# Side-chain swaps in a minibinder for a hydrogenase maturation endopeptidase

The target is a HyaD/HybD family hydrogenase maturation endopeptidase from Chloroflexota.

Target sequence: MTLETQKCCTLGNILVLGLGNILLQDEGVGVRVVEMLQAEYEFPSDVVIVDGGTLGLELLAYVENAERVVIVDAVEMNRTPGALVRLENSAIPAFITQKLSPHQVGLQDMLALAQLRGQMPRQVVLWGIQGASFDVSLELSPVIAAQVPVLAENVLQELSQWNVAVERIVQSCDSAIVR

Starting binder: VRRRRWRDLPARLRRLLQIERGFQKEAAEEIRQAKAAGASKRDLREIVDRSQEAQFDYIRENGRDALDDFLQ

A model of the two together, with the target as the first chain:
């Protein structure tokens, strides 16, 4: 047995990863989707929901230890704002080469390194969305904000295909965050 | 907060997330103040860029050991 660390044994089989910079309006959409999922649903213990922010290679260990990964992020694909795309496995790096923010460079590098190390998860899915605006703003553009529930549902559908039972939180009181 | 989701994260990942959240929180407050003072879009972008560079430098100096340990 190798020296046990939390990164070797502590994450579940499924990782849901929201990425992006919440200071840059629609670039934060992946984080906003994960925030909604964490606030509105309870997940089984083998599902880990992570706001990864702008981290890249720092996430390698957690991606490599997962069997399946769903990533949510803004992408540039020259489409109408709010348009969605689903990419899987090797299609992800091939798709996102056009316009890269710092965290997307990190994501590409992280996935490439996992592949080189022979540690790619069995399945990696990216749910991407064409952003409308990347100005400095803490609020999503209206068109992208309207798509957050759609992205969240797409993530839930991926989990359902993996036989994950997820329950909506019926308590709306402050059980979510109390400081 | 669900105990499993937060308490089960590895300490290294929690540390990295806390670092990023700290820089984001400071930048968000600076952005709010600058907007109230009539700052230009360029000035606001400078706040974001400085925050990102500072975060990168901090993680490089203080977070690299965790990544290096994992890759070994």

All structures and binding effects here are computed rather than measured, and may be mistaken.

## Trial 1: A11Y/E20D

The starting binder is the first template, the design against which swaps are judged. In its first helix, A11 has no lasting target contact, while E20 lies against target G53 and T54 and hydrogen-bonds to T54. The predicted effect of A11Y/E20D on binding: probably a wash.

Y11 also stays clear of the target, and the shorter D20 trades its predecessor's contacts for target L55. The binder shifts, and new hydrogen bonds from its N-terminal loop may offset those lost. The template stands.

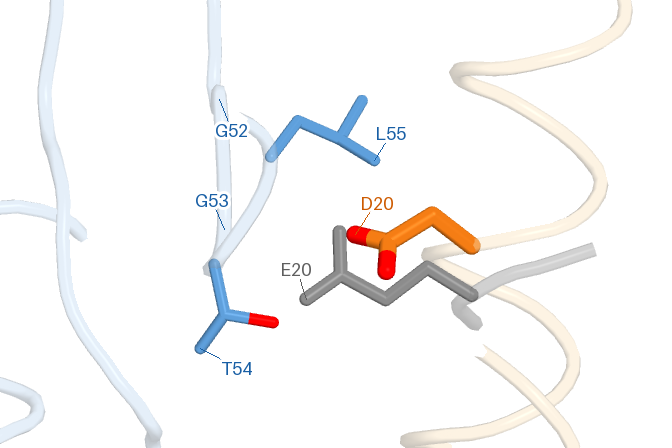
E20D beside target G53, T54 and L55, with the old side chain gray, the new one orange and target residues blue. Only one of the repeated predictions is pictured each time, with dashes for its possible hydrogen bonds; the text counts only contacts that most of the models share.

## Trial 2: L16I

Binder L16, in the first helix, rests against target E58. All told, the L16I variant is predicted to bind the target about as well as the template.

I16 keeps the E58 contact and also reaches target L55. Moving the branch point of this hydrophobic side chain apparently matters little, and the swap is dropped.

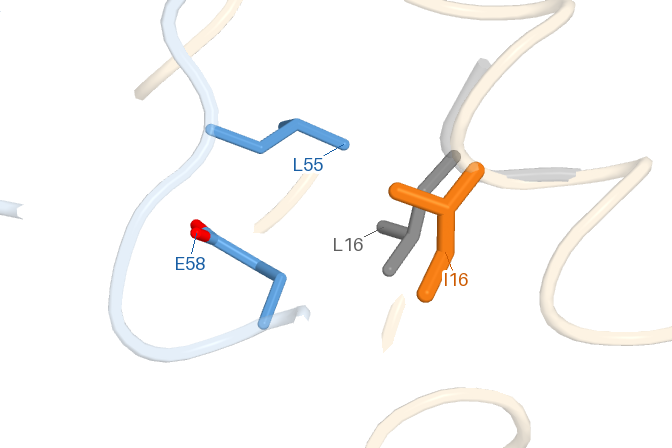
L16I with target L55 and E58.

## Trial 3: E20N/Q52E

Binder E20 hydrogen-bonds to target T54, and Q52, in the second helix, to target N21 and T54. The swaps remove a negative charge from one helix and add one to the other. The E20N/Q52E variant's predicted affinity rises above the template's, and it becomes the new template.

N20 touches target L55, while E52 keeps only the bond to N21. The binder repositions, bringing its R3 against target N65 and A66 and losing the salt bridge from its K41 to target D135. A short, neutral residue may suit the surface around L55, but neither swap is tested alone.

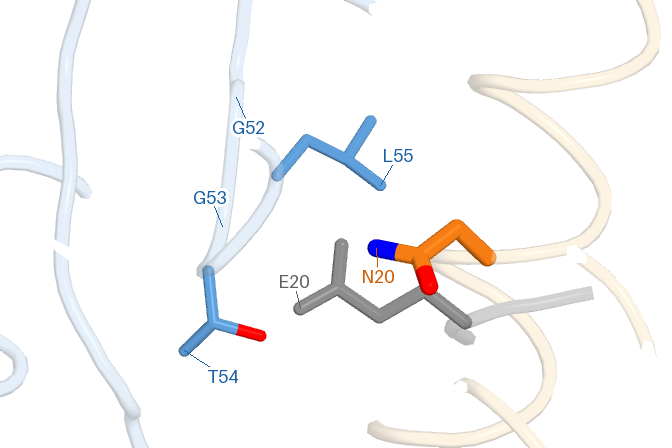
E20N with target G53, T54 and L55.

## Trial 4: L9K/Q24E

L9, in the binder's N-terminal loop, sits against target Y62 and N65, and Q24, in the first helix, meets target I22. The binder with L9K/Q24E is expected to bind far less avidly than the template.

E24 still meets I22, but K9 finds no stable partner, and binder R3 and R4 lose contacts too. Lysine may unseat the loop by removing a hydrophobic support, or the carboxylate at 24 may be costly to shield from water. The effects cannot be separated, and neither swap is kept.

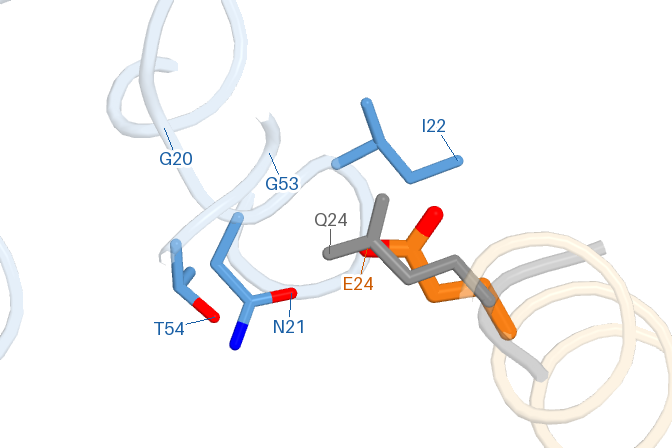
Q24E with target N21, I22 and T54.

## Trial 5: R4L/F70L

Binder R4 hydrogen-bonds through its backbone to target N13 and N65. F70, near the end of the second helix, leans on target A61 and E64. For the R4L/F70L variant, the modelled interface binds much as before.

L4 preserves the backbone bonds, which need no particular side chain. L70 touches target L60 and A61, and its backbone bonds to target R117, so a smaller hydrophobic residue seems adequate here. The template is unchanged.

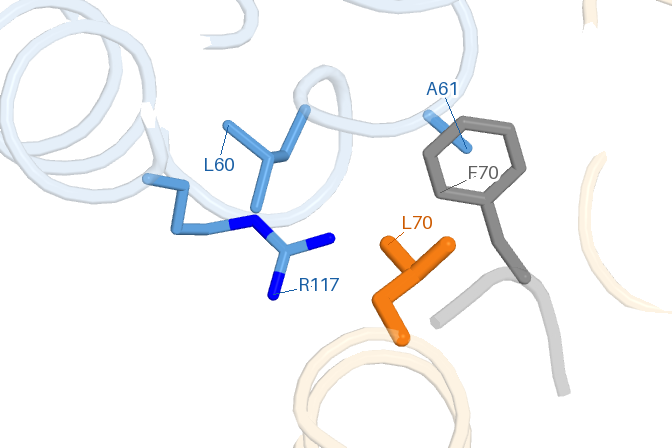
F70L with target L60, A61 and R117, the old binder superimposed on the new pose.

## Trial 6: N20F/I31W

Both swaps put aromatic rings on the first helix. Binder N20 touches target L55, and I31 nestles among target L23, V136 and L138. The predicted effect of N20F/I31W: probable impairment.

F20 spreads across target G53, T54 and L55. W31 lies against target S137 and L138, abandoning L23 and V136, and binder L44 also loses V136. Tryptophan may be too bulky for this hydrophobic cluster, although F20 could share the blame. Both swaps are discarded.

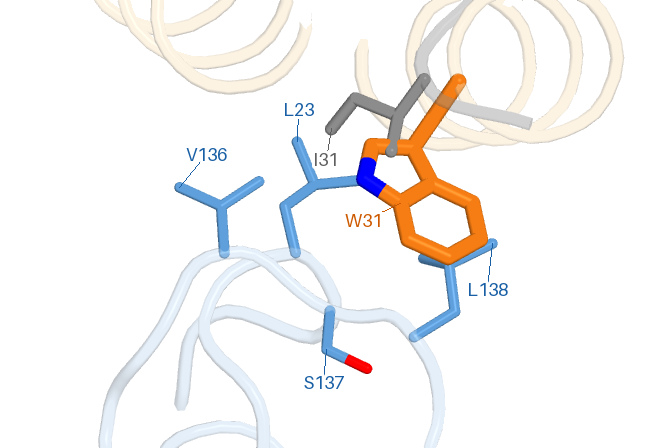
I31W with target L23, V136, S137 and L138.

## Trial 7: R4Y

This trial changes only binder R4, whose backbone engages target N13 and N65. All told, the R4Y variant is predicted to bind no differently, and the template stays.

Tyrosine makes the same bonds as arginine and leucine. The position appears to contribute through its main chain, with little need for positive charge.

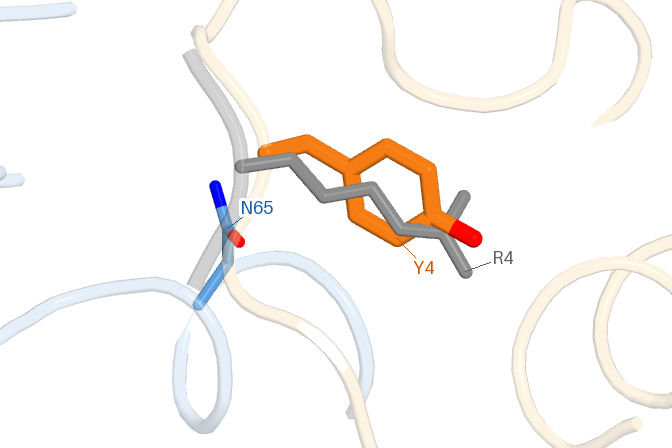
R4Y with target N65.

## Trial 8: R4K/L9F

In the binder's loop, R4 supplies the backbone bonds and L9 contacts target Y62 and N65. The R4K/L9F variant's computed affinity sinks below the template's, so it is set aside.

K4 retains the bonds. F9 adds target A61 to leucine's partners, but binder R3 loses its hydrogen bond to the backbone of target A66. Since position 4 tolerates very different residues, the larger ring at 9 is the likelier cause, perhaps by nudging the loop out of place.

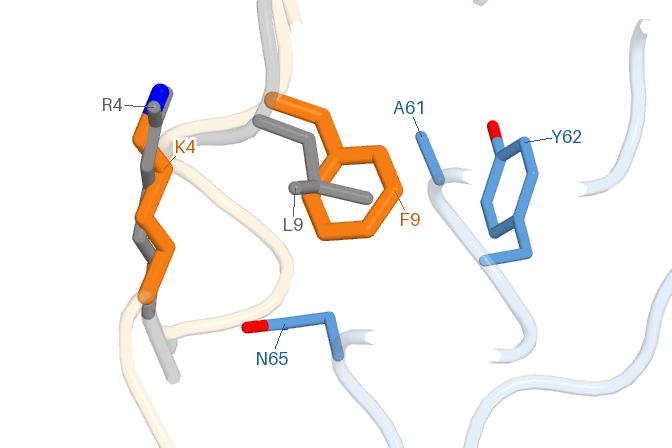
R4K/L9F with target A61, Y62 and N65.

## Trial 9: I31T

Binder I31, amid target L23, V136 and L138, gives way to a smaller, polar residue that is also β-branched. The binder with I31T is expected to bind less avidly than the template.

T31 only grazes V136 and L138 and no longer reaches L23. This lone swap suggests that the cluster needs enough nonpolar bulk to fill it. Isoleucine stays.

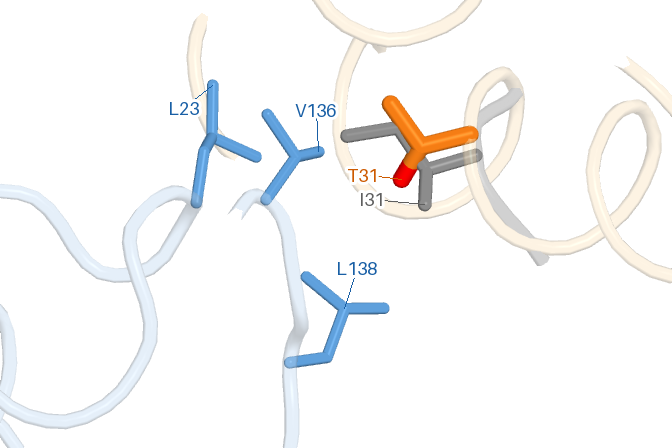
I31T with target L23, V136 and L138.

## Trial 10: R45Y

R45, in the binder's second helix, lies along target V136. For the R45Y variant, the interface is predicted to bind about equally well.

Y45 keeps that contact. Valine offers a nonpolar surface, which an aromatic ring and the hydrocarbon stem of arginine can presumably cover alike. The template is retained.

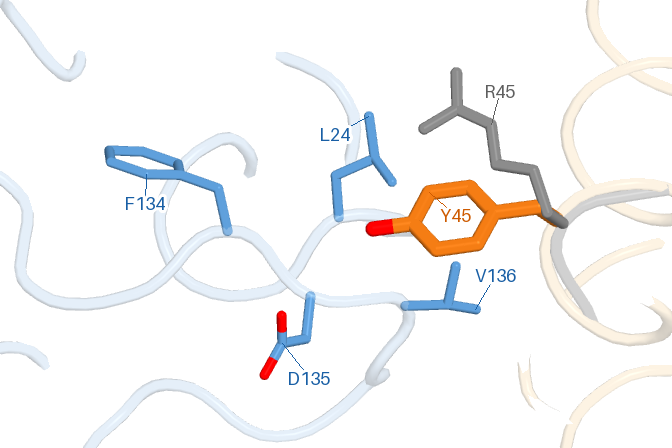
R45Y with target L24, F134, D135 and V136.

## Trial 11: L9I/L16E

Binder L9 adjoins target Y62 and N65, and binder L16 adjoins target E58. The predicted effect of L9I/L16E: probably a wash, leaving the template in place.

I9 contacts target A61 and Y62, while binder R3 loses its hold on N65 and A66. E16 has no persistent partner, as might be expected of an acid near E58. Binder F70 gains target L60, but the contacts do not clearly explain why the losses cost so little.

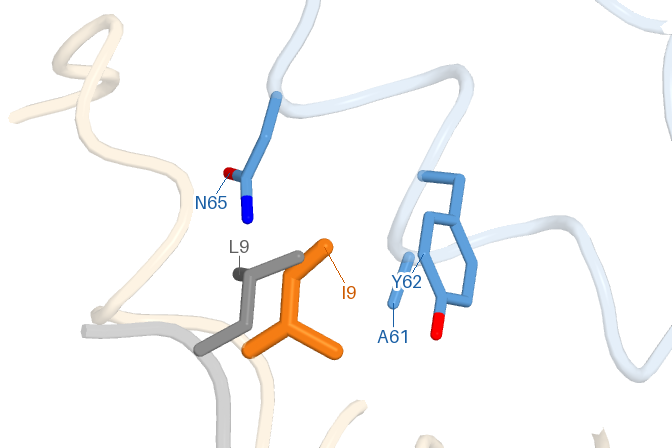
L9I with target A61, Y62 and N65.

## Trial 12: L16Q

Binder L16, against target E58, now becomes a neutral amide. All told, the L16Q variant is predicted to bind the target more strongly, and it takes over as the template.

Q16 itself makes no lasting contact. Farther along the helix, binder R21 gains target G53, and Q24 gains target N21 and a hydrogen bond to the backbone of I22. The second helix gives up contacts with target L24 and L55. The benefit may therefore be indirect, with glutamine letting the first helix settle better than a hydrophobic or acidic residue does.

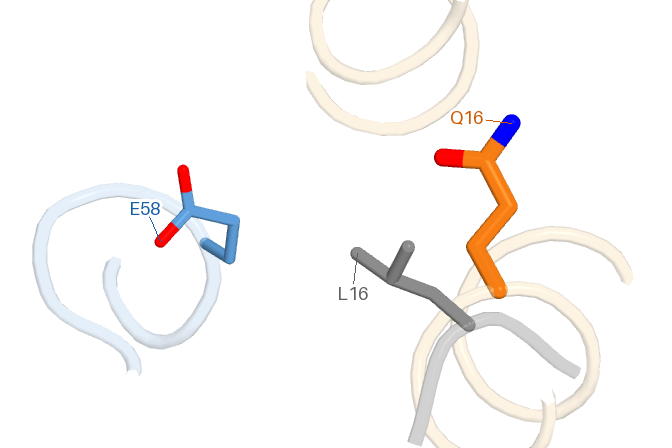
L16Q with target E58.

## Trial 13: P10R

Binder P10 lies where the loop joins the first helix and has no regular target contact in this template. The P10R variant's predicted affinity falls far below the template's.

R10 merely brushes target Y62. The binder shifts, and its R3 loses contacts with target E64, N65 and A66. Proline restricts backbone rotation, so it plausibly holds the loop in a useful orientation without touching the target. It is retained.

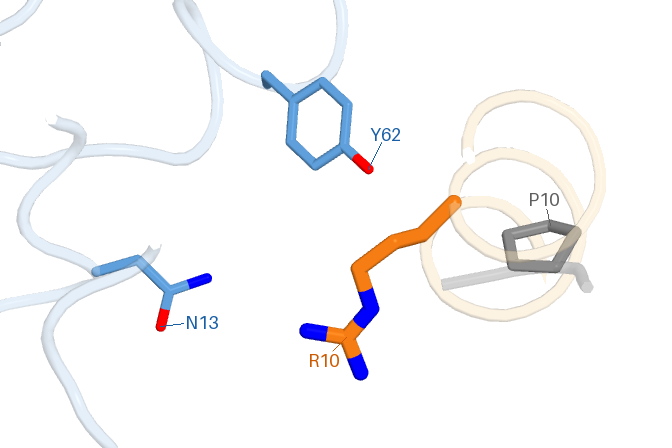
P10R with target N13 and Y62, the old binder superimposed on the new pose.

## Trial 14: F56N

F56, in the binder's second helix, also lacks a consistent target contact. The binder with F56N is expected to bind about as avidly as the template.

N56 likewise stays off the target, which probably explains why so large a chemical change is tolerated. Binder V48 regains target L24 without evident benefit, and the swap is not adopted.

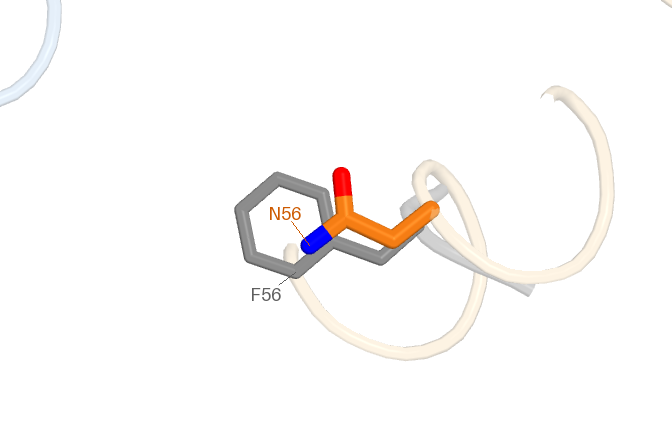
F56N, with no target residue near enough to draw.

## Trial 15: W6Q/L13A

W6, in the binder's loop, is surrounded by target N13, I14, L15, D46, V48, Y62, N65 and A66, and hydrogen-bonds to the backbone of D46. L13, in the first helix, touches target A61. For the W6Q/L13A variant, the modelled interface binds far worse.

Q6 leaves that pocket and only skims target R117, while A13 meets target Y62. The binder moves, and its R3 again loses E64, N65 and A66. Removal of the indole anchor is the likeliest cause, though the smaller residue at 13 may contribute. Neither swap is kept.

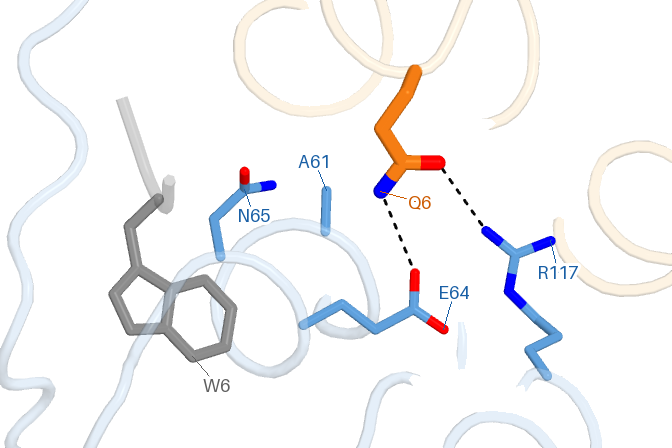
W6Q with target A61, E64, N65 and R117, the old binder superimposed on the new pose.

## The L16Q/E20N/Q52E binder

The best design overall carries L16Q/E20N/Q52E. It is predicted to bind better than the starting binder, and its interface is modelled with confidence.

Final sequence: VRRRRWRDLPARLRRQLQINRGFQKEAAEEIRQAKAAGASKRDLREIVDRSEEAQFDYIRENGRDALDDFLQ

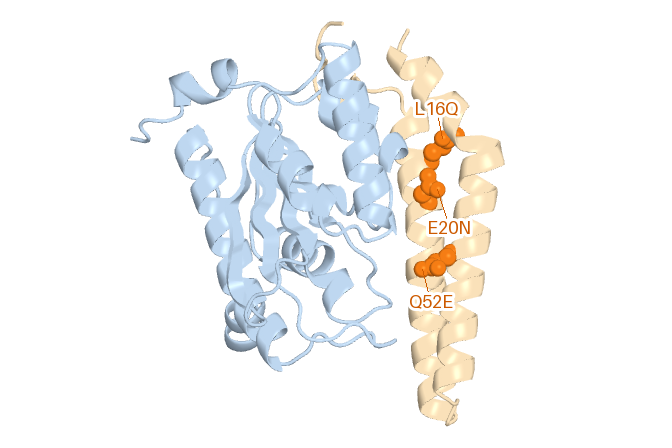
The final complex, with the target pale blue, the binder pale orange and the L16Q/E20N/Q52E side chains as orange spheres.

## What the target wants from a binder

The predictions favor a well-seated N-terminal loop on the binder: tryptophan at 6 in the pocket around target L15, V48 and Y62, a medium aliphatic residue at 9, and proline at 10. Binder R3 adds hydrogen bonds and a salt bridge to target E67. Every large predicted loss involves a swap in this loop, although only P10R is tested alone.

Along the helices, they favor isoleucine at 31 against target L23 and L138, neutral glutamine at 16, and the pairing of N20 near target L55 with E52 bonded to target N21. Binder Q24, which hydrogen-bonds to target I22 and T54, appears worth preserving. Positions 4, 45, 56 and 70 accept the alternatives tried.

The predictions argue against arginine at 10 and threonine at 31. On the less direct evidence of paired swaps, they also discourage removing the indole at 6, placing lysine or phenylalanine at 9, adding an acid at 24, and crowding position 31 with tryptophan.